# Mutations in a minibinder against an Acinetobacter LprI domain protein

A phenylalanine presents its aromatic ring from a helix of the target, the lysozyme inhibitor LprI N-terminal domain-containing protein of Acinetobacter. The site around it mixes nonpolar side chains with polar and charged ones. This review ranks variants of an 87-residue minibinder against that site. All structures and binding effects are computed and would need experiments to confirm them.

Target sequence: MKNRFLSLLGFSLLACASFNASANTSSDSIRAELEKLRLVNVKCAAVSNDPFDAKHLNCYTNVYNRASQLGSLASKYINNEEAPRVLADHNRNFTQLLANCDQLYAGQTAKYKTLSMQCKATNKLGWAMFIPALMK

Starting binder: SKLEELIDKVLDIINKGMAKGKSPVEIIQELQDLAAGAKDDQERNDLQMIIFWVRELLAENLGKKRLSDDAKKEFKDKVIDVHKEAQ

That ring, Phe130, initially meets the binder's Pro24, Arg55 and Ala59. Binder helix 3 supplies most of the interface, including Phe52 and a salt bridge from Glu56 to target Arg31. Each design is made from and compared with the parent, meaning the best design so far.

Design 1. Against the target, the M49Y/A59F form is predicted to perform far worse than the parent. On helix 3, Met49 rests against target Arg38, whereas Tyr49 meets target Val42. Phe59 only grazes target Phe130, which alanine fits against, and the binder shifts, pulling its Pro24 off that ring. Crowding is plausible, but neither mutation can be blamed alone.

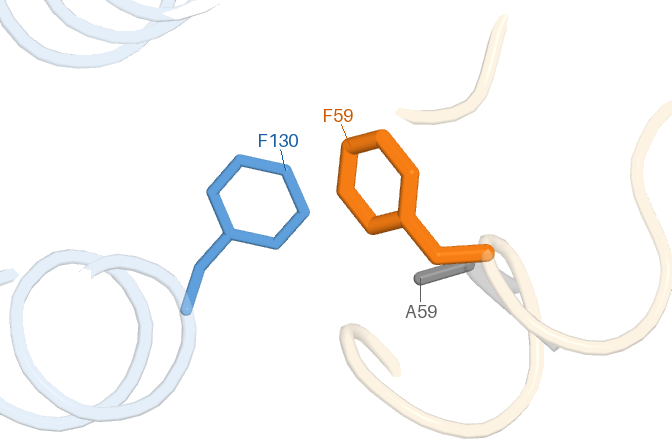
A59F beside target Phe130, with the parent laid onto the new pose; close-ups show the old side chain in gray, the new in orange and target residues in blue. Dashes in these pictures mark polar contacts in a single prediction; the discussion ignores those that don't recur across predictions.

Design 2. My read on L62K is a large predicted loss in affinity. Leu62, in a binder loop, lies against target Val86, and with lysine the binder cannot be placed reliably. A charge is probably unwelcome at this nonpolar contact.

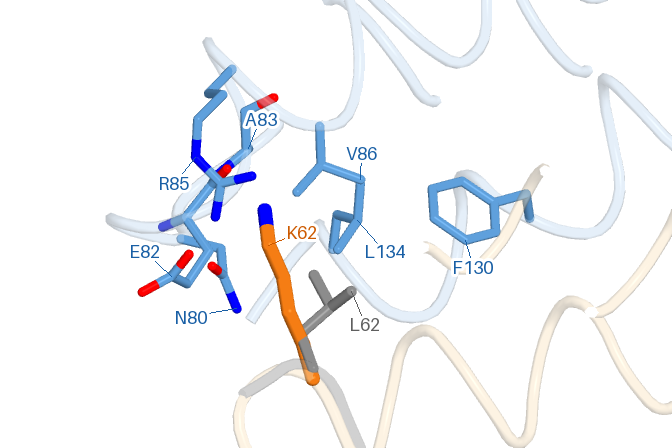
L62K laid onto the parent's pose, near target Val86, Phe130 and Leu134.

Design 3. After L58M, the binder is expected to gain affinity over the parent. Leucine and the more flexible methionine both just brush target Phe130 from helix 3, so the contacts do not explain the gain. L58M is carried forward.

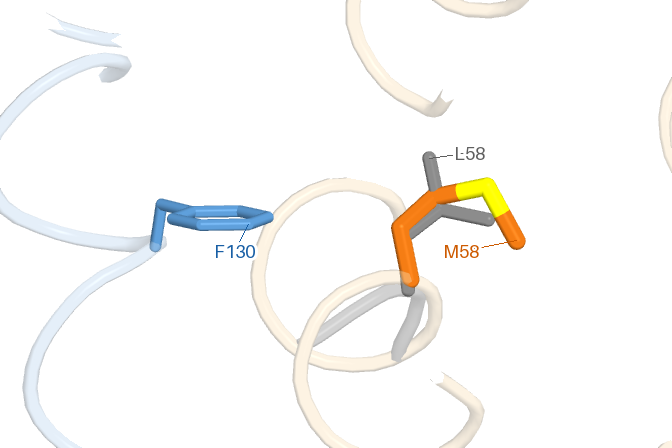
L58M beside target Phe130.

Design 4. The F52A form is modelled as binding far worse than the parent. Phe52 spans target Leu34, Glu35, Arg38, Leu125 and Met129, while the alanine variant has no dependable binding orientation. A methyl group is presumably too small to bridge those surfaces.

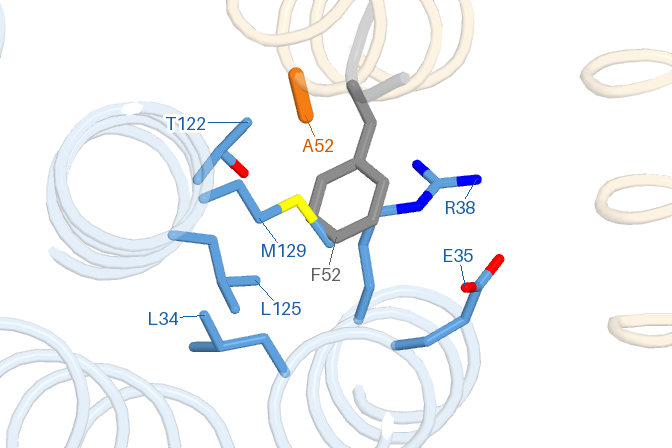
F52A among target Leu34, Glu35, Arg38, Leu125 and Met129.

Design 5. For A59S, the prediction is probably no real difference in affinity. Serine keeps alanine's contact with target Phe130 and adds a hydrogen bond to its backbone. Binder Glu60 gains a salt bridge to target Arg31, while binder Arg55 leaves target Met129. A small polar residue seems tolerated, but Ala59 stays.

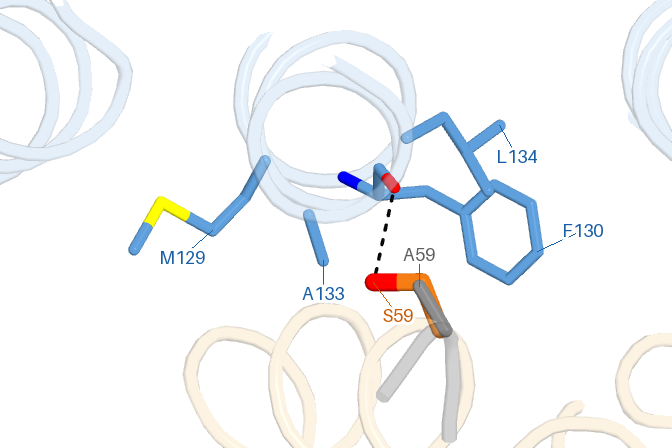
A59S with target Met129, Phe130, Ala133 and Leu134.

Design 6. After R55K, the binder is expected to show a large loss in affinity. Arg55, on helix 3, lies across target Gly126, Met129 and Phe130, but lysine yields no convincing complex. Both are positive, so shape likely matters more than charge here.

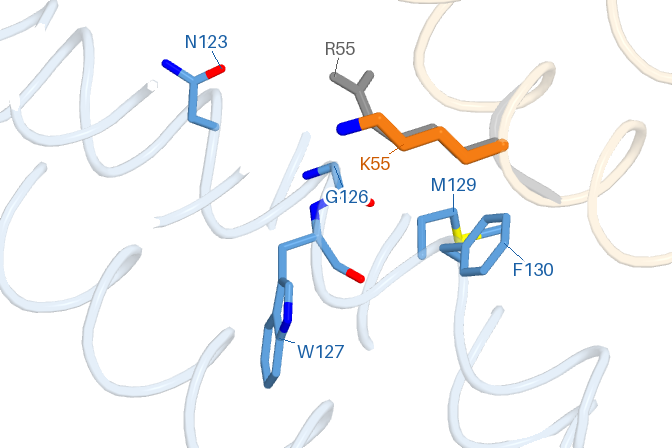
R55K laid onto the parent's pose, near target Gly126, Met129 and Phe130.

Design 7. Against the target, the R55P form is predicted to perform better than the parent. Proline keeps the contacts with target Gly126 and Phe130 and gives up Met129. The binder shifts, bringing its Val25 and Ile28 onto target Leu97 and hydrogen bonding its Gln29 to target Asn100, although its Pro24, Met49 and Phe52 each lose a contact. Proline usually strains a helix, but its compact ring may sit closely over the glycine and let helix 2 engage further, as lysine apparently cannot. R55P is carried forward.

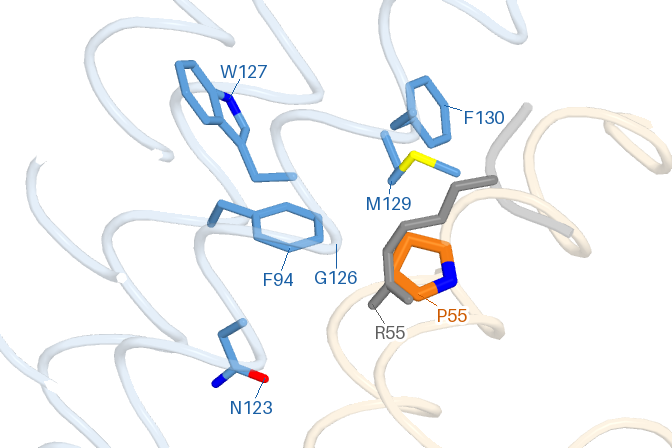
R55P with target Gly126, Trp127, Met129 and Phe130.

Design 8. I read Q48M as a predicted loss in affinity. Gln48, on helix 3, touches target Gln118 and hydrogen bonds to target Thr122. Methionine touches both, plus target Cys119, but loses the bond, and binder Gln32 replaces Gln29 as the partner of target Asn100. The added nonpolar contact apparently does not make up for these changes.

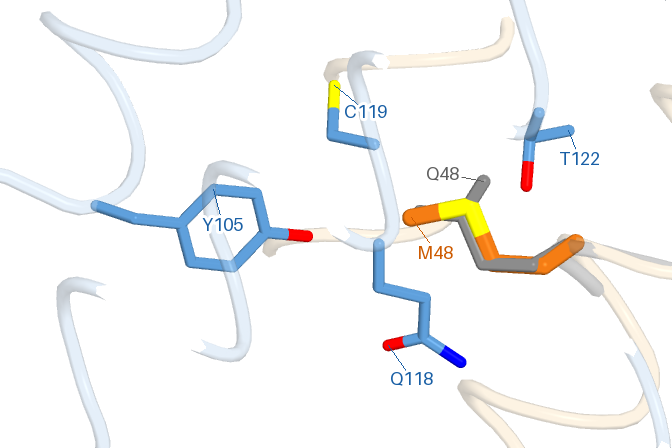
Q48M near target Gln118, Cys119 and Thr122.

Design 9. After K78I, computed affinity falls relative to the parent. Lys78, on helix 4, sits near the similarly charged target Arg31. Isoleucine removes that repulsion and reaches target Phe5, which looks favorable. However, binder Trp53 loses contact with target Glu35, which may contribute to the decline.

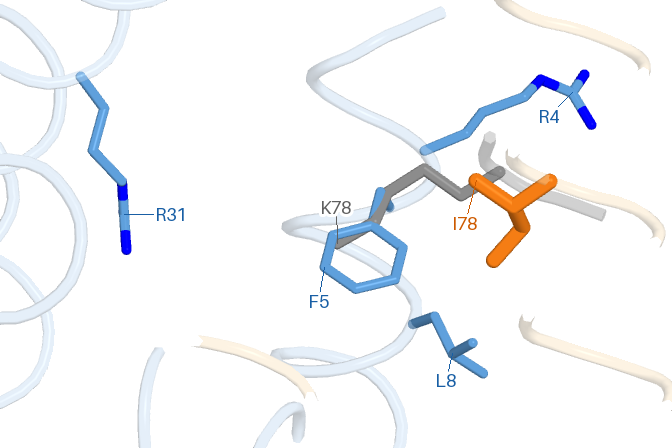
K78I with target Arg4, Phe5, Leu8 and Arg31.

Design 10. The Q48L form is predicted to bind far worse than the parent. Leucine still touches target Gln118 and Thr122 but cannot hydrogen bond through its side chain. Binder Ile51 also leaves Thr122, and target Asn100 again trades binder Gln29 for Gln32. Together with Q48M, this suggests that position 48 needs a polar tip.

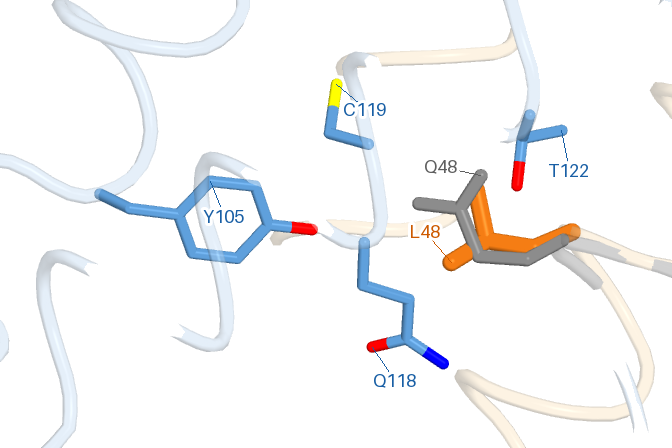
Q48L near target Tyr105, Gln118 and Thr122.

Design 11. My read on R66K is probably no real change in predicted affinity. Neither side chain makes lasting contact with the target from this binder loop, and the charge is conserved. The parent keeps Arg66.

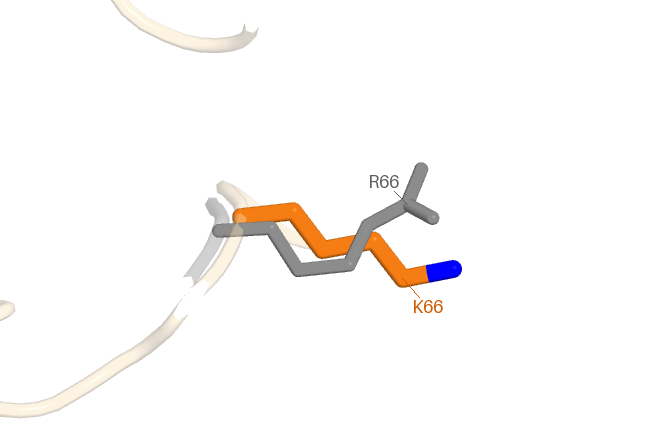
R66K, with no target residue close enough to draw.

Design 12. After A35V, the binder is expected to show much lower affinity than the parent. Both residues only skim target Tyr105 from helix 2, but with valine, binder Ala36 and Arg44 lose that ring and binder Gln29 loses its bond to target Asn100. Valine's branched shape, less suited to a helix, may disturb its neighbors.

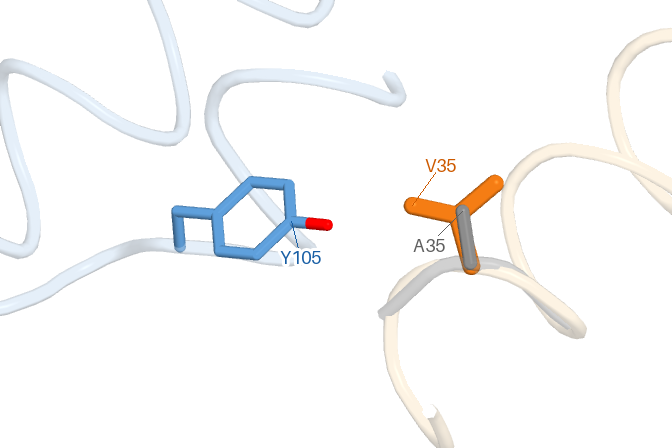
A35V beside target Tyr105.

Design 13. Against the target, the I28F/L62F form is modelled as performing far worse than the parent. On helix 2, Phe28 keeps isoleucine's contact with target Leu97 and adds target Phe94. Binder Leu62 touches target Phe130 in this parent, whereas Phe62 finds no stable partner. Binder Gln29 also loses its bond to target Asn100, and binder Phe52 leaves target Met129. Either ring could be too bulky, and their effects cannot be separated.

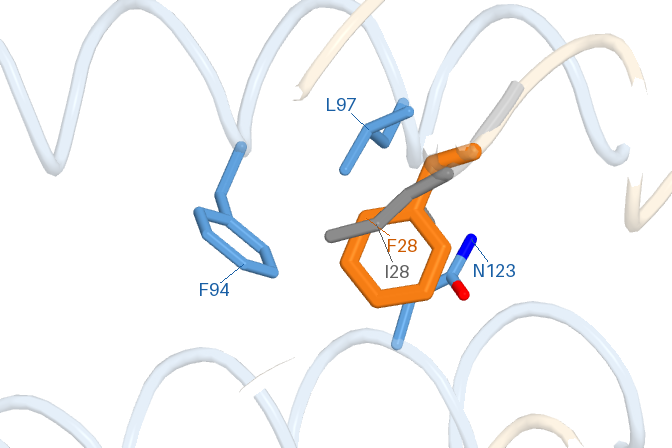
I28F with target Phe94, Leu97 and Asn123.

Design 14. For R44D, I read the prediction as a large loss in affinity. Arg44, on helix 3, lies against target Tyr105 and Leu115 and hydrogen bonds to target Gln118, despite the nearby positive charge of target Lys111. Aspartate keeps none of these contacts, and the binder shifts, regaining some starting contacts while its Ile28 and Gln29 lose theirs. Arginine's reach appears to outweigh the repulsion.

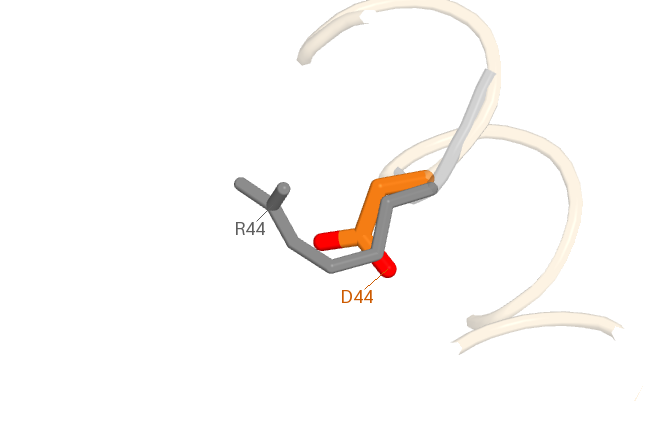
R44D, with the parent laid onto the new pose and no target residue close enough to draw.

Design 15. After E56Y/A86F, the binder is expected to lose affinity relative to the parent. Tyr56 exchanges the salt bridge to target Arg31 for contacts with target Phe5 and Met129. On helix 4, Phe86 settles against target Leu39 and Val42, which alanine hardly reaches. Binder Gln29 loses its bond to target Asn100, and binder Trp53 leaves target Glu35. The missing salt bridge is a plausible cost, though neither mutation is tested alone.

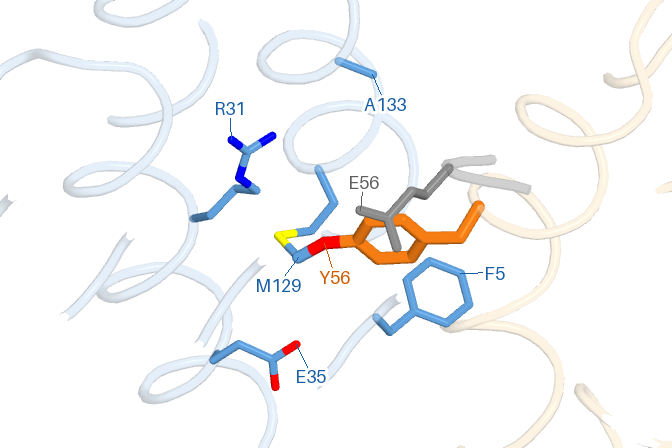
E56Y near target Phe5, Arg31 and Met129.

Design 16. The F52Q/W53F form is predicted to bind better than the parent. Gln52 gives up target Leu125 and Met129 but stays against target Arg38, hydrogen bonding to its backbone and to target Asn41. Phe53 keeps tryptophan's contact with Arg38 and drops target Glu35. Binder Glu56 gains a salt bridge to Arg38, binder Ala59 reaches target Ala133 and Leu134, and binder Lys78 is no longer close to target Arg31. Unlike alanine, glutamine may replace lost packing with polar bonds, but the gain belongs to the pair. Both mutations are carried forward.

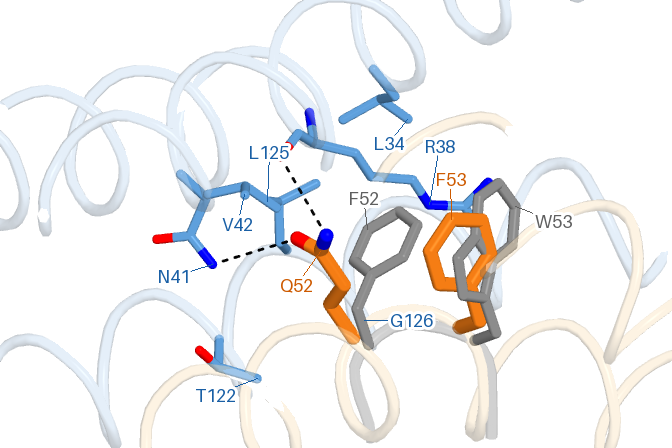
F52Q/W53F among target Leu34, Arg38, Asn41 and Leu125.

Design 17. My read on D41K is probably no real difference in computed affinity. Asp41, on helix 3, forms a salt bridge with target Lys111, while lysine has no consistent partner. Binder Arg44 also loses its hydrogen bond to target Gln118. Both interactions therefore seem dispensable, hinting that Arg44 matters more for its packing. Asp41 stays.

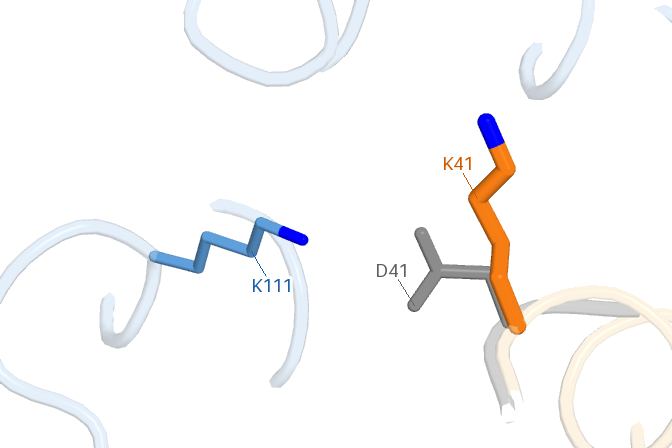
D41K beside target Lys111.

The best overall is design 16, which carries F52Q/W53F/R55P/L58M. It is predicted to bind far better than the starting binder, with a confidently modelled interface.

Final binder: SKLEELIDKVLDIINKGMAKGKSPVEIIQELQDLAAGAKDDQERNDLQMIIQFVPELMAENLGKKRLSDDAKKEFKDKVIDVHKEAQ

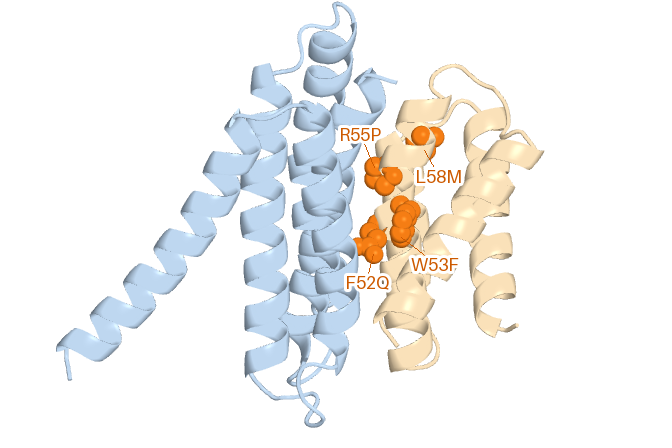
The final complex, with the target in pale blue, the binder in pale orange and the side chains changed by F52Q/W53F/R55P/L58M as orange spheres.

The predictions favor an interface carried by binder helix 3, with helix 2 supporting it at target Leu97 and Tyr105. Around target Phe130, they favor a compact proline at binder position 55, methionine at 58 and a small residue at 59, with leucine at 62 against target Val86. Elsewhere they favor long polar side chains on the binder: Arg44 against target Tyr105 and Leu115, Gln48 bonded to target Thr122, and probably Glu56 paired with target Arg31 and Arg38. Beside Arg38, binder Gln52 and Phe53 are favored together.

The predictions argue against alanine at binder position 52, aspartate at 44, lysine at 55 or 62, nonpolar replacements at 48 and valine at 35. Removing an apparent charge repulsion does not help at 44 or 78, and every paired mutation that adds aromatic rings lowers predicted affinity.